The target was the ferredoxin component of the naphthalene 1,2-dioxygenase/salicylate 5-hydroxylase systems from Planctomycetota.

Target sequence: MPNTDWLPAAELADVPPGTAAEAVVGDAIVALVNVNGDIHALDGMCAHQGGPLGRGKLEGCTLTCPWHGWQYDAMTGQQLLSQHIRQRRYPVRIEGGTILVRLSDG

Starting nanobody (VHH) binder: EVQLVESGGGVVQPGGSLRLSCAASGFTSDNYWDYWYRQAAGIERELIATINSDGETMYVDSVKGRFTISRDNSENTMYLQMNSLRAEDTGLYYCARFDLVTWEPTYWGQGTLVTVSS

The two are predicted to dock like this:
Amino acid sequence: MPNTDWLPAAELADVPPGTAAEAVVGDAIVALVNVNGDIHALDGMCAHQGGPLGRGKLEGCTLTCPWHGWQYDAMTGQQLLSQHIRQRRYPVRIEGGTILVRLSDG
Amino acid sequence: EVQLVESGGGVVQPGGSLRLSCAASGFTSDNYWDYWYRQAAGIERELIATINSDGETMYVDSVKGRFTISRDNSENTMYLQMNSLRAEDTGLYYCARFDLVTWEPTYWGQGTLVTVSS
């Protein structure tokens, strides 16, 4: 069922520039990444066996999953070795220091 | 001092083979991921292959079946065997290591040049 509501994911202060964080948003696990002050939200279950992508290492625009070292473009979700693997992206809004995520683009 | 040093680059004709080496020194962790990147002139650096601490490998589609990444833990050296080389494989090849124990920023070698020309 699509969810068109903006749901709280994390406080902005908890995701400083150059970092990633894992958030539970409704029933979804989300990877939040702060690329130079810009927050992006990706499906937090790495395509390789579901590793916790939001607990990964962010270096510039590269997000590395902590389980098996798969690397993604943090802004687009594109896996760096396979053109056929892309993590889903979610819309993000910042309100009052809170990061909001919409799980469906209705 | 931790260090990654690539070697084995050179000039080769299309269809030829080269074997690159990445010698690691000064690392104390036994839990890391190793990567090969390449960079052609005027293009952003491209990840082409990875090998994790369990020996699992992955390759970009353009090199699958032609390149093989491997590691000799007794020599602390990673390799990239490059077969059936093409002109588009020309570039500067870097090895890189991410240490899972320390979580330090990725370490980079200096690069070794591969030129594929007829």

All structures and effects on binding described here were computed, and none was measured.

## Step 1: Y59F and F98D

In the starting binder, Y59 in CDR2 grazed target L81, and F98 in CDR3 rested against target K57. Introduced together, Y59F and F98D severely compromised the predicted affinity. The variant could not be placed reliably on the target. Replacing a ring with a short carboxylate may have cost the packing on K57, but neither change was tested alone.

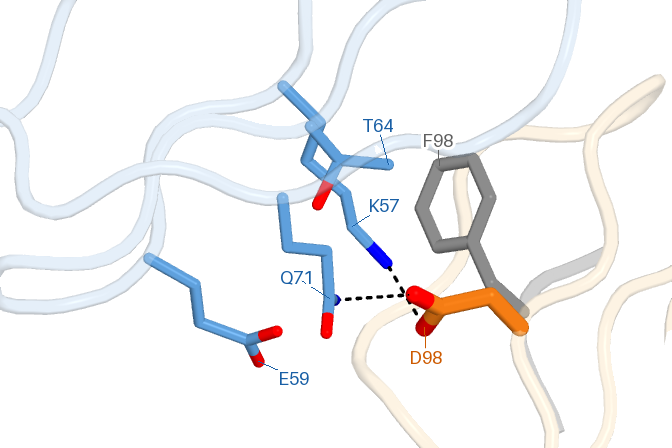
F98D with target K57, E59, T64 and Q71, showing the old side chain in gray, the new one in orange and target residues in blue. Here and below, any dashes link polar atoms that lie close in one sampled model; the text goes by what most predictions agree on, which may be fewer bonds.

## Step 2: F98L and T106I

Both changes fell in CDR3, where F98 contacted target K57 and T106 hydrogen-bonded to target E59 through its backbone and side chain. With F98L and T106I, predicted binding came out far weaker than for the incumbent, the best design so far. No dependable pose emerged. Loss of the flat ring, the threonine hydroxyl or both could have been responsible.

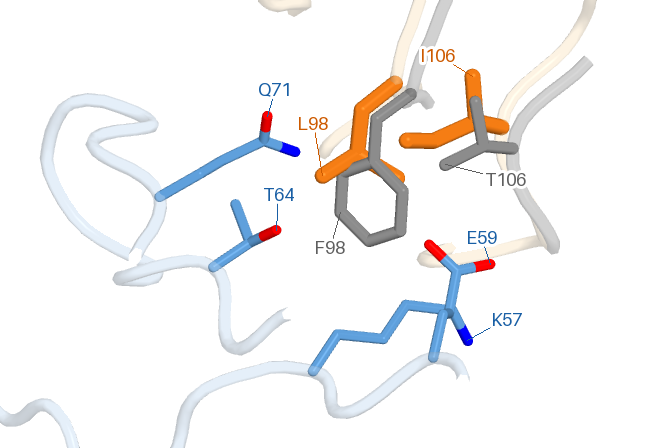
T106I and F98L with target K57, E59, T64 and Q71.

## Step 3: E56Y and F98N

Binder E56 in CDR2 lightly touched target H48, while F98 lay against target K57. With E56Y and F98N in place, the binder was predicted to underperform the incumbent by a wide margin. Its position on the target was uncertain. Polar asparagine may have suited the lysine's hydrocarbon stem poorly, although this step could not separate the two changes.

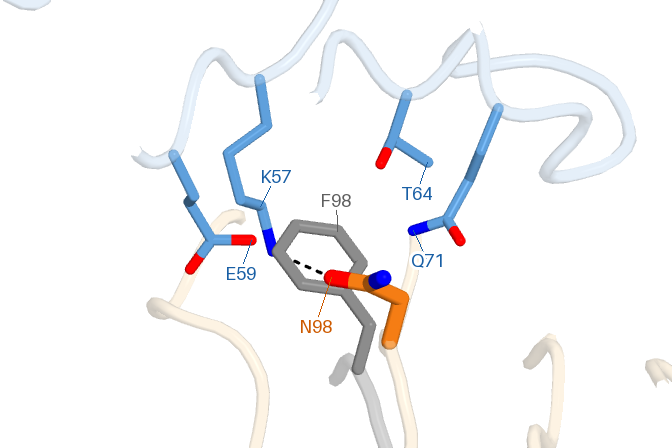
F98N with target K57, E59, T64 and Q71.

## Step 4: L100D

Binder L100 in CDR3 made only marginal contact with target P66. When L100D was modeled, the complex was strongly destabilized and had no well-defined arrangement. So faint a contact did not explain the loss, though stripping water from a charge beside the nonpolar proline may have been costly.

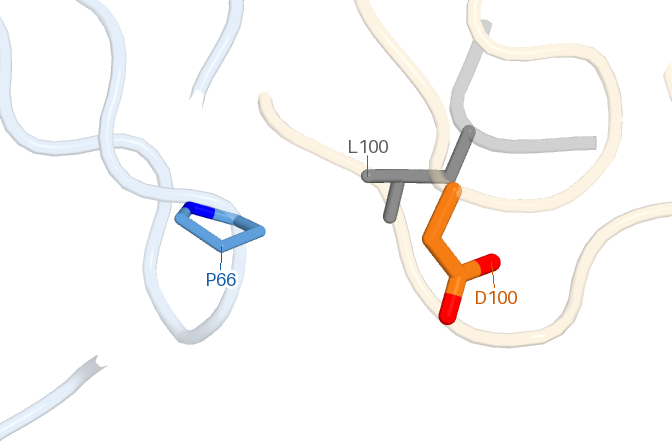
L100D with target P66.

## Step 5: Y35L

Binder Y35 in CDR1 hydrogen-bonded to the backbone of target G69 and leaned on target Q71. Introducing Y35L sharply lowered the predicted affinity and left no trustworthy pose. Leucine has neither the hydroxyl nor the ring, so both interactions probably suffered.

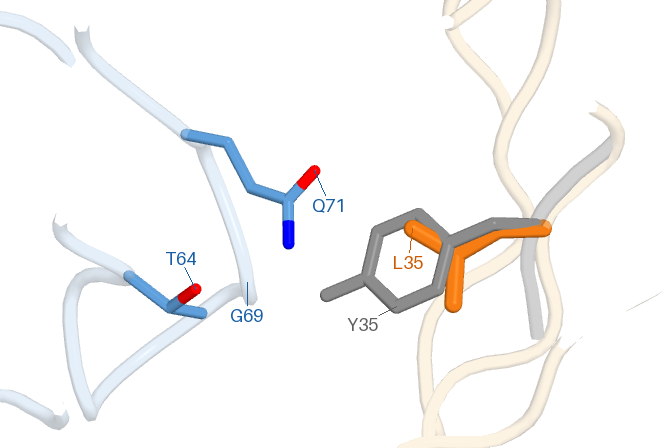
Y35L, laid onto the earlier design's pose, with target T64, G69 and Q71.

## Step 6: Y35F and P105I

Y35F removed the hydroxyl from the binder residue that engaged target G69 and Q71, and P105I replaced a CDR3 proline that brushed target E59. With both changes, computed binding came out weaker than for the incumbent. The binding geometry was unresolved. The ring alone may have been insufficient at position 35, or the loop may have needed proline's rigidity.

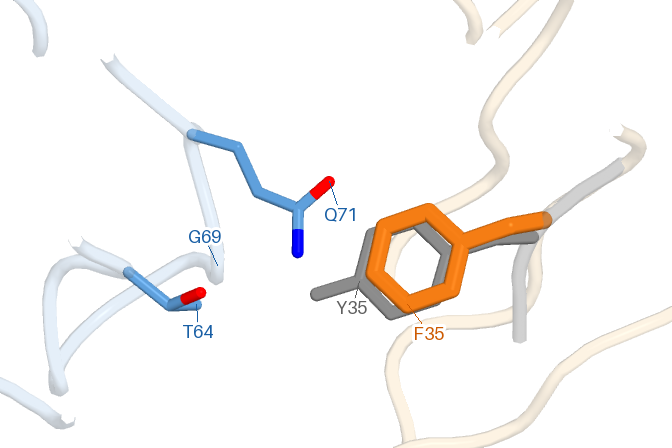
Y35F with target T64, G69 and Q71.

## Step 7: W103M

Binder W103 in CDR3 covered target G56, K57 and P66 and formed a backbone hydrogen bond with K57. With W103M in place, the binder roughly matched the incumbent in predicted binding, and the change was not kept. Methionine still touched G56 and P66 but no longer engaged K57, suggesting that the large indole was dispensable.

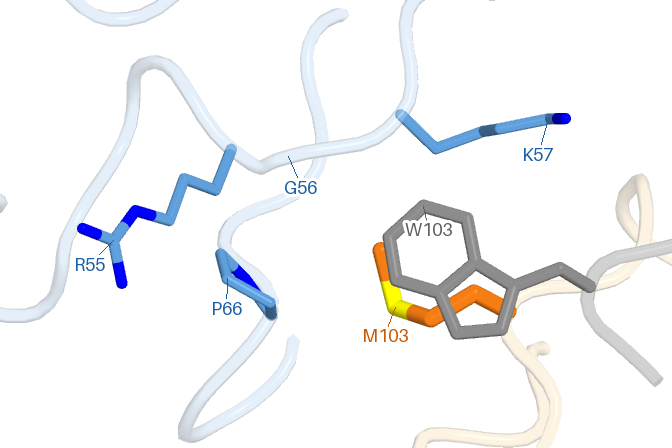
W103M with target R55, G56, K57 and P66.

## Step 8: N52Y

Binder N52 in CDR2 only just reached target H68. When N52Y was modeled, the stability of the complex was essentially unaffected, and the incumbent stayed. Tyrosine lay against target H68, G69 and W70, but binder Y35 lost its hydrogen bond to G69 and binder T50 lost contact with target L81. The gains and losses plausibly canceled.

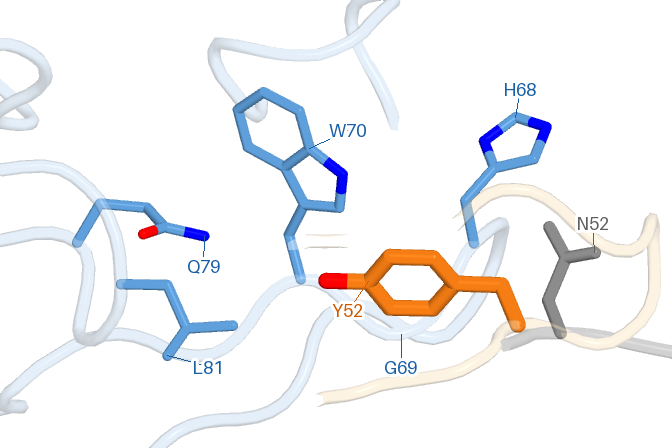
N52Y with target H68, G69, W70, Q79 and L81.

## Step 9: E56Y

This step changed only binder E56, the glutamate at the edge of target H48. On its own, E56Y greatly compromised the predicted affinity. No reliable complex was obtained. The site may have favored a negative charge or lacked room for a ring, and this change alone could have accounted for the result of step 3.

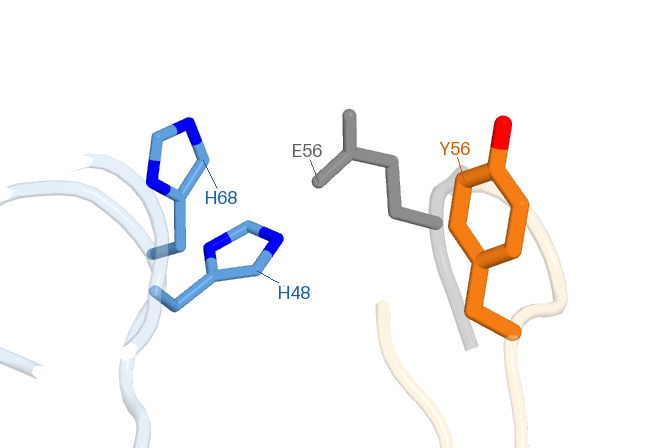
E56Y with target H48 and H68.

## Step 10: F98Y

F98Y added a hydroxyl to the binder ring that rested on target K57. With this change, predicted binding came out much weaker than for the incumbent. The pose was too uncertain to assign contacts. One possibility was that the ring's tip had no room or bonding partner for a polar group.

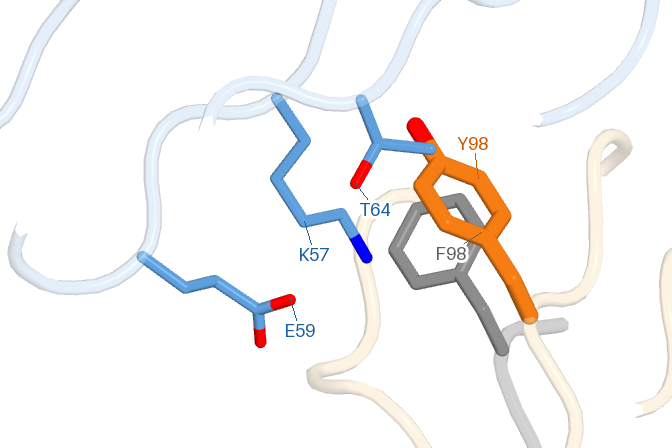
F98Y with target K57, E59 and T64.

## Step 11: W103G and P105H

Binder W103 contacted target G56, K57 and P66, while nearby P105 skimmed target E59. With W103G and P105H in place, the binder was predicted to fall far short of the incumbent. It adopted no clear pose. Adding glycine while removing proline may have loosened CDR3, besides deleting the side-chain packing at position 103.

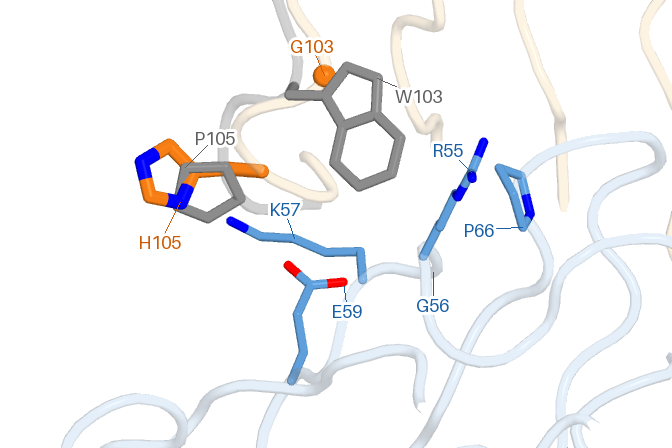
W103G and P105H with target R55, G56, K57, E59 and P66.

## Step 12: N52F and T106R

Binder N52 grazed target H68, and binder T106 hydrogen-bonded to target E59. When N52F and T106R were modeled, the complex was heavily destabilized, with no credible geometry. Since position 52 had tolerated tyrosine, the long arginine was the likelier cause despite its charge complementing E59, but it was not tested alone.

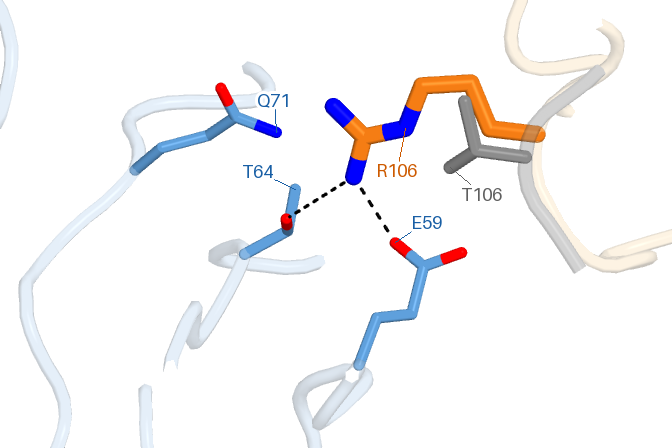
T106R with target E59, T64 and Q71.

## Step 13: Y35H and Y59F

Binder Y35 engaged target G69 and Q71, whereas binder Y59 scarcely met target L81. Introduced together, Y35H and Y59F gave a far lower predicted affinity. New contacts could not be determined. Histidine may have been too short to reach the G69 backbone, although Y59F, also present in step 1, could have contributed.

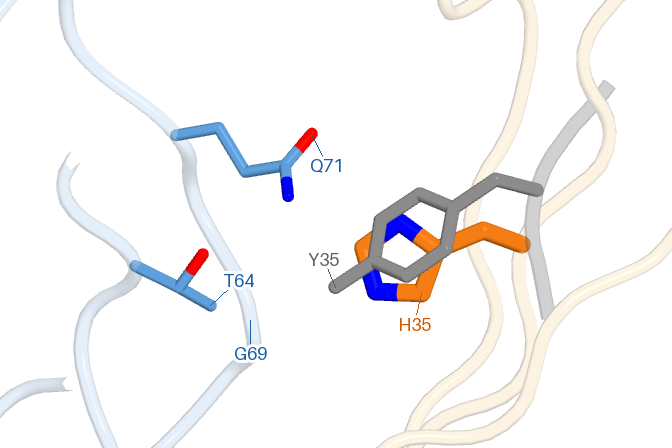
Y35H with target T64, G69 and Q71.

## Step 14: E56S

E56S shortened and neutralized the binder side chain that bordered target H48. With serine there, computed binding came out weaker than for the incumbent. S56 held no persistent target contact, and binder L47 lost its packing against target L80. Together with E56Y, this suggested that glutamate's charge or flexible reach mattered.

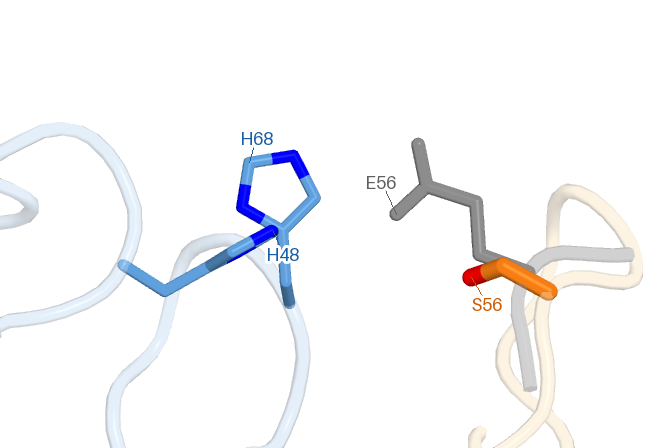
E56S with target H48 and H68.

## Step 15: E56V and M58I

In CDR2, E56 brushed target H48, and M58 nestled against target W70, Q79 and L81. With E56V and M58I in place, the binder greatly underperformed the incumbent in predicted binding. Its placement was unreliable. The shorter, β-branched side chains may have failed to reach this surface, though their separate effects were unknown.

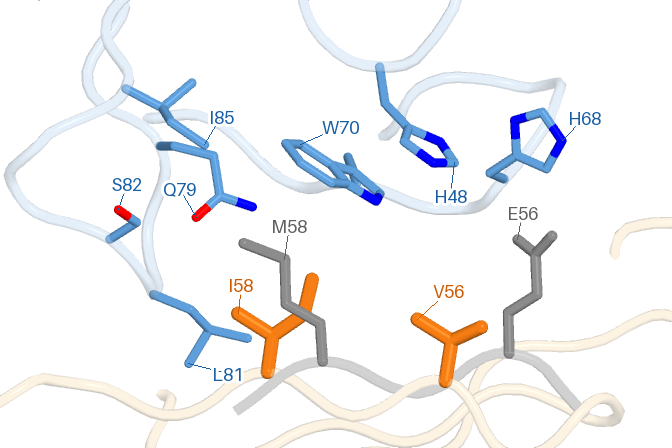
M58I and E56V with target H48, H68, W70, Q79, L81, S82 and I85.

## Step 16: T50N

Binder T50 in CDR2 sat against target L81. When T50N was modeled, the complex was about as stable as before, and the change was not carried forward. Asparagine also touched L81, so one small polar residue apparently served as well as the other.

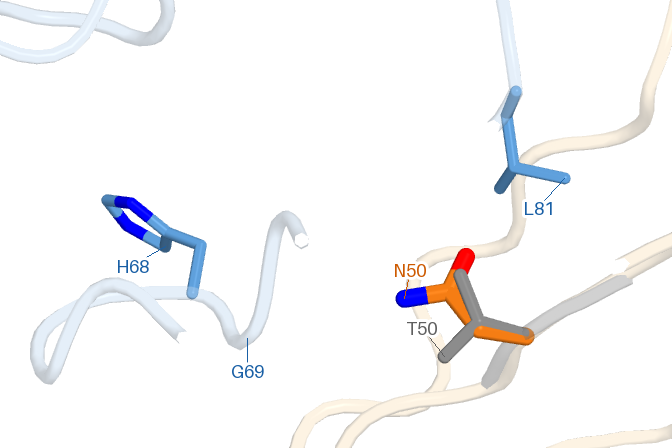
T50N with target H68, G69 and L81.

## Step 17: W33V

Binder W33 in CDR1 spread across target T64, C65, P66, H68 and G69. Introducing W33V improved the predicted affinity, and this variant became the incumbent. Valine touched only G69, so the contacts alone did not explain the gain. The bulky indole may have crowded the target and kept neighboring binder residues from settling.

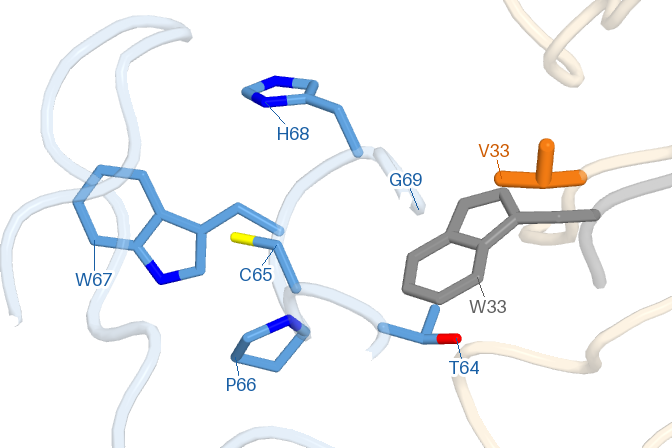
W33V with target T64, C65, P66, W67, H68 and G69.

## Step 18: T50I and W103T

In the incumbent carrying V33, binder T50 touched target L81, while binder W103 covered target R55, G56, K57 and P66 and made a backbone hydrogen bond to K57. With T50I and W103T, predicted binding came out stronger, and both changes were kept.

I50 reached target W70 as well as L81, whereas T103 retained only the backbone bond. Binder E56 also gained packing against target H48 and W70. Better nonpolar contact at position 50 and reduced bulk at position 103 were both plausible causes, and neither was isolated.

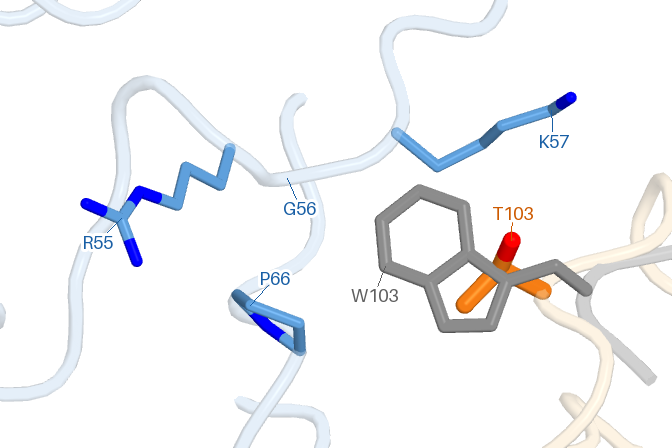
W103T with target R55, G56, K57 and P66.

## Step 19: T103M

Binder T103 held target K57 through a backbone hydrogen bond alone. With T103M in place, the binder was predicted to outperform the incumbent and replaced it. Methionine preserved that bond and restored packing on target G56, K57 and P66, probably because its longer, flexible chain could follow the surface. It had only matched tryptophan in step 7, but here both the background and the residue it replaced were different.

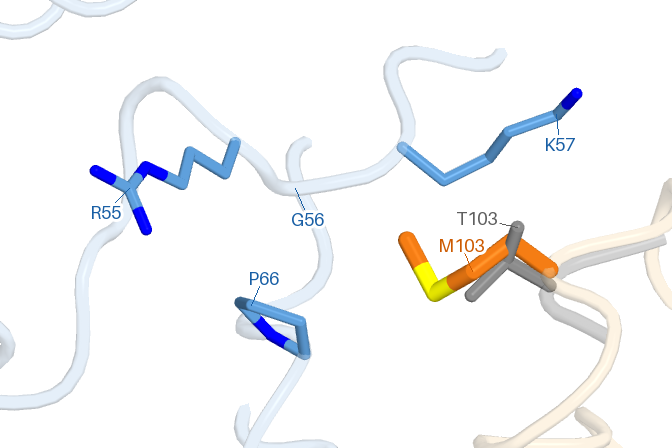
T103M with target R55, G56, K57 and P66.

## The final design and the target's preferences

The best design carried W33V, T50I and W103M. It was predicted to bind far better than the start, and its interface was modeled with confidence.

Final sequence: EVQLVESGGGVVQPGGSLRLSCAASGFTSDNYVDYWYRQAAGIERELIAIINSDGETMYVDSVKGRFTISRDNSENTMYLQMNSLRAEDTGLYYCARFDLVTMEPTYWGQGTLVTVSS

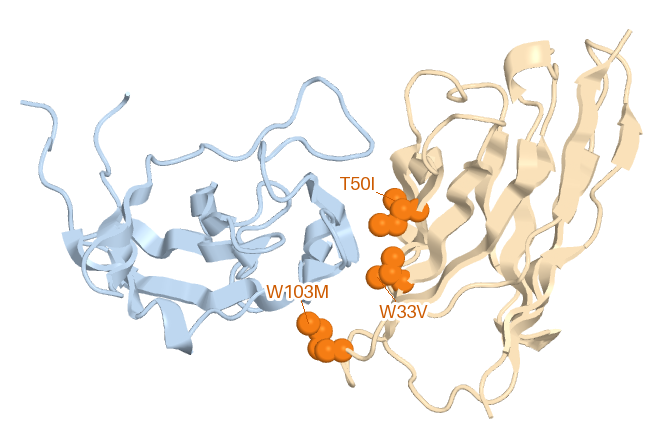
The whole final complex, with the target in pale blue, the binder in pale orange and the side chains that differ from the start as orange spheres.

The predictions favored a binder that kept its polar anchors: Y35 bonding to the target G69 backbone, Y37 to target Q71, E56 to target H48 and T106 to target E59. Around these they favored nonpolar packing, with binder L47 on target L80 and L81, I50 and M58 on target W70 and L81, F98 on target K57 and T64, and L100 on target P66, W67 and H68. Of these, Y37 and L47 were never varied, and the changes at positions 58 and 106, like T50I, came only in pairs.

Tryptophan was needed at neither position 33 nor position 103. The models preferred a compact valine at 33, beside target G69, and a flexible methionine over threonine at 103, along target G56, K57 and P66. They disfavored leucine at binder position 35, serine or tyrosine at 56, aspartate at 100, and even an added hydroxyl on F98.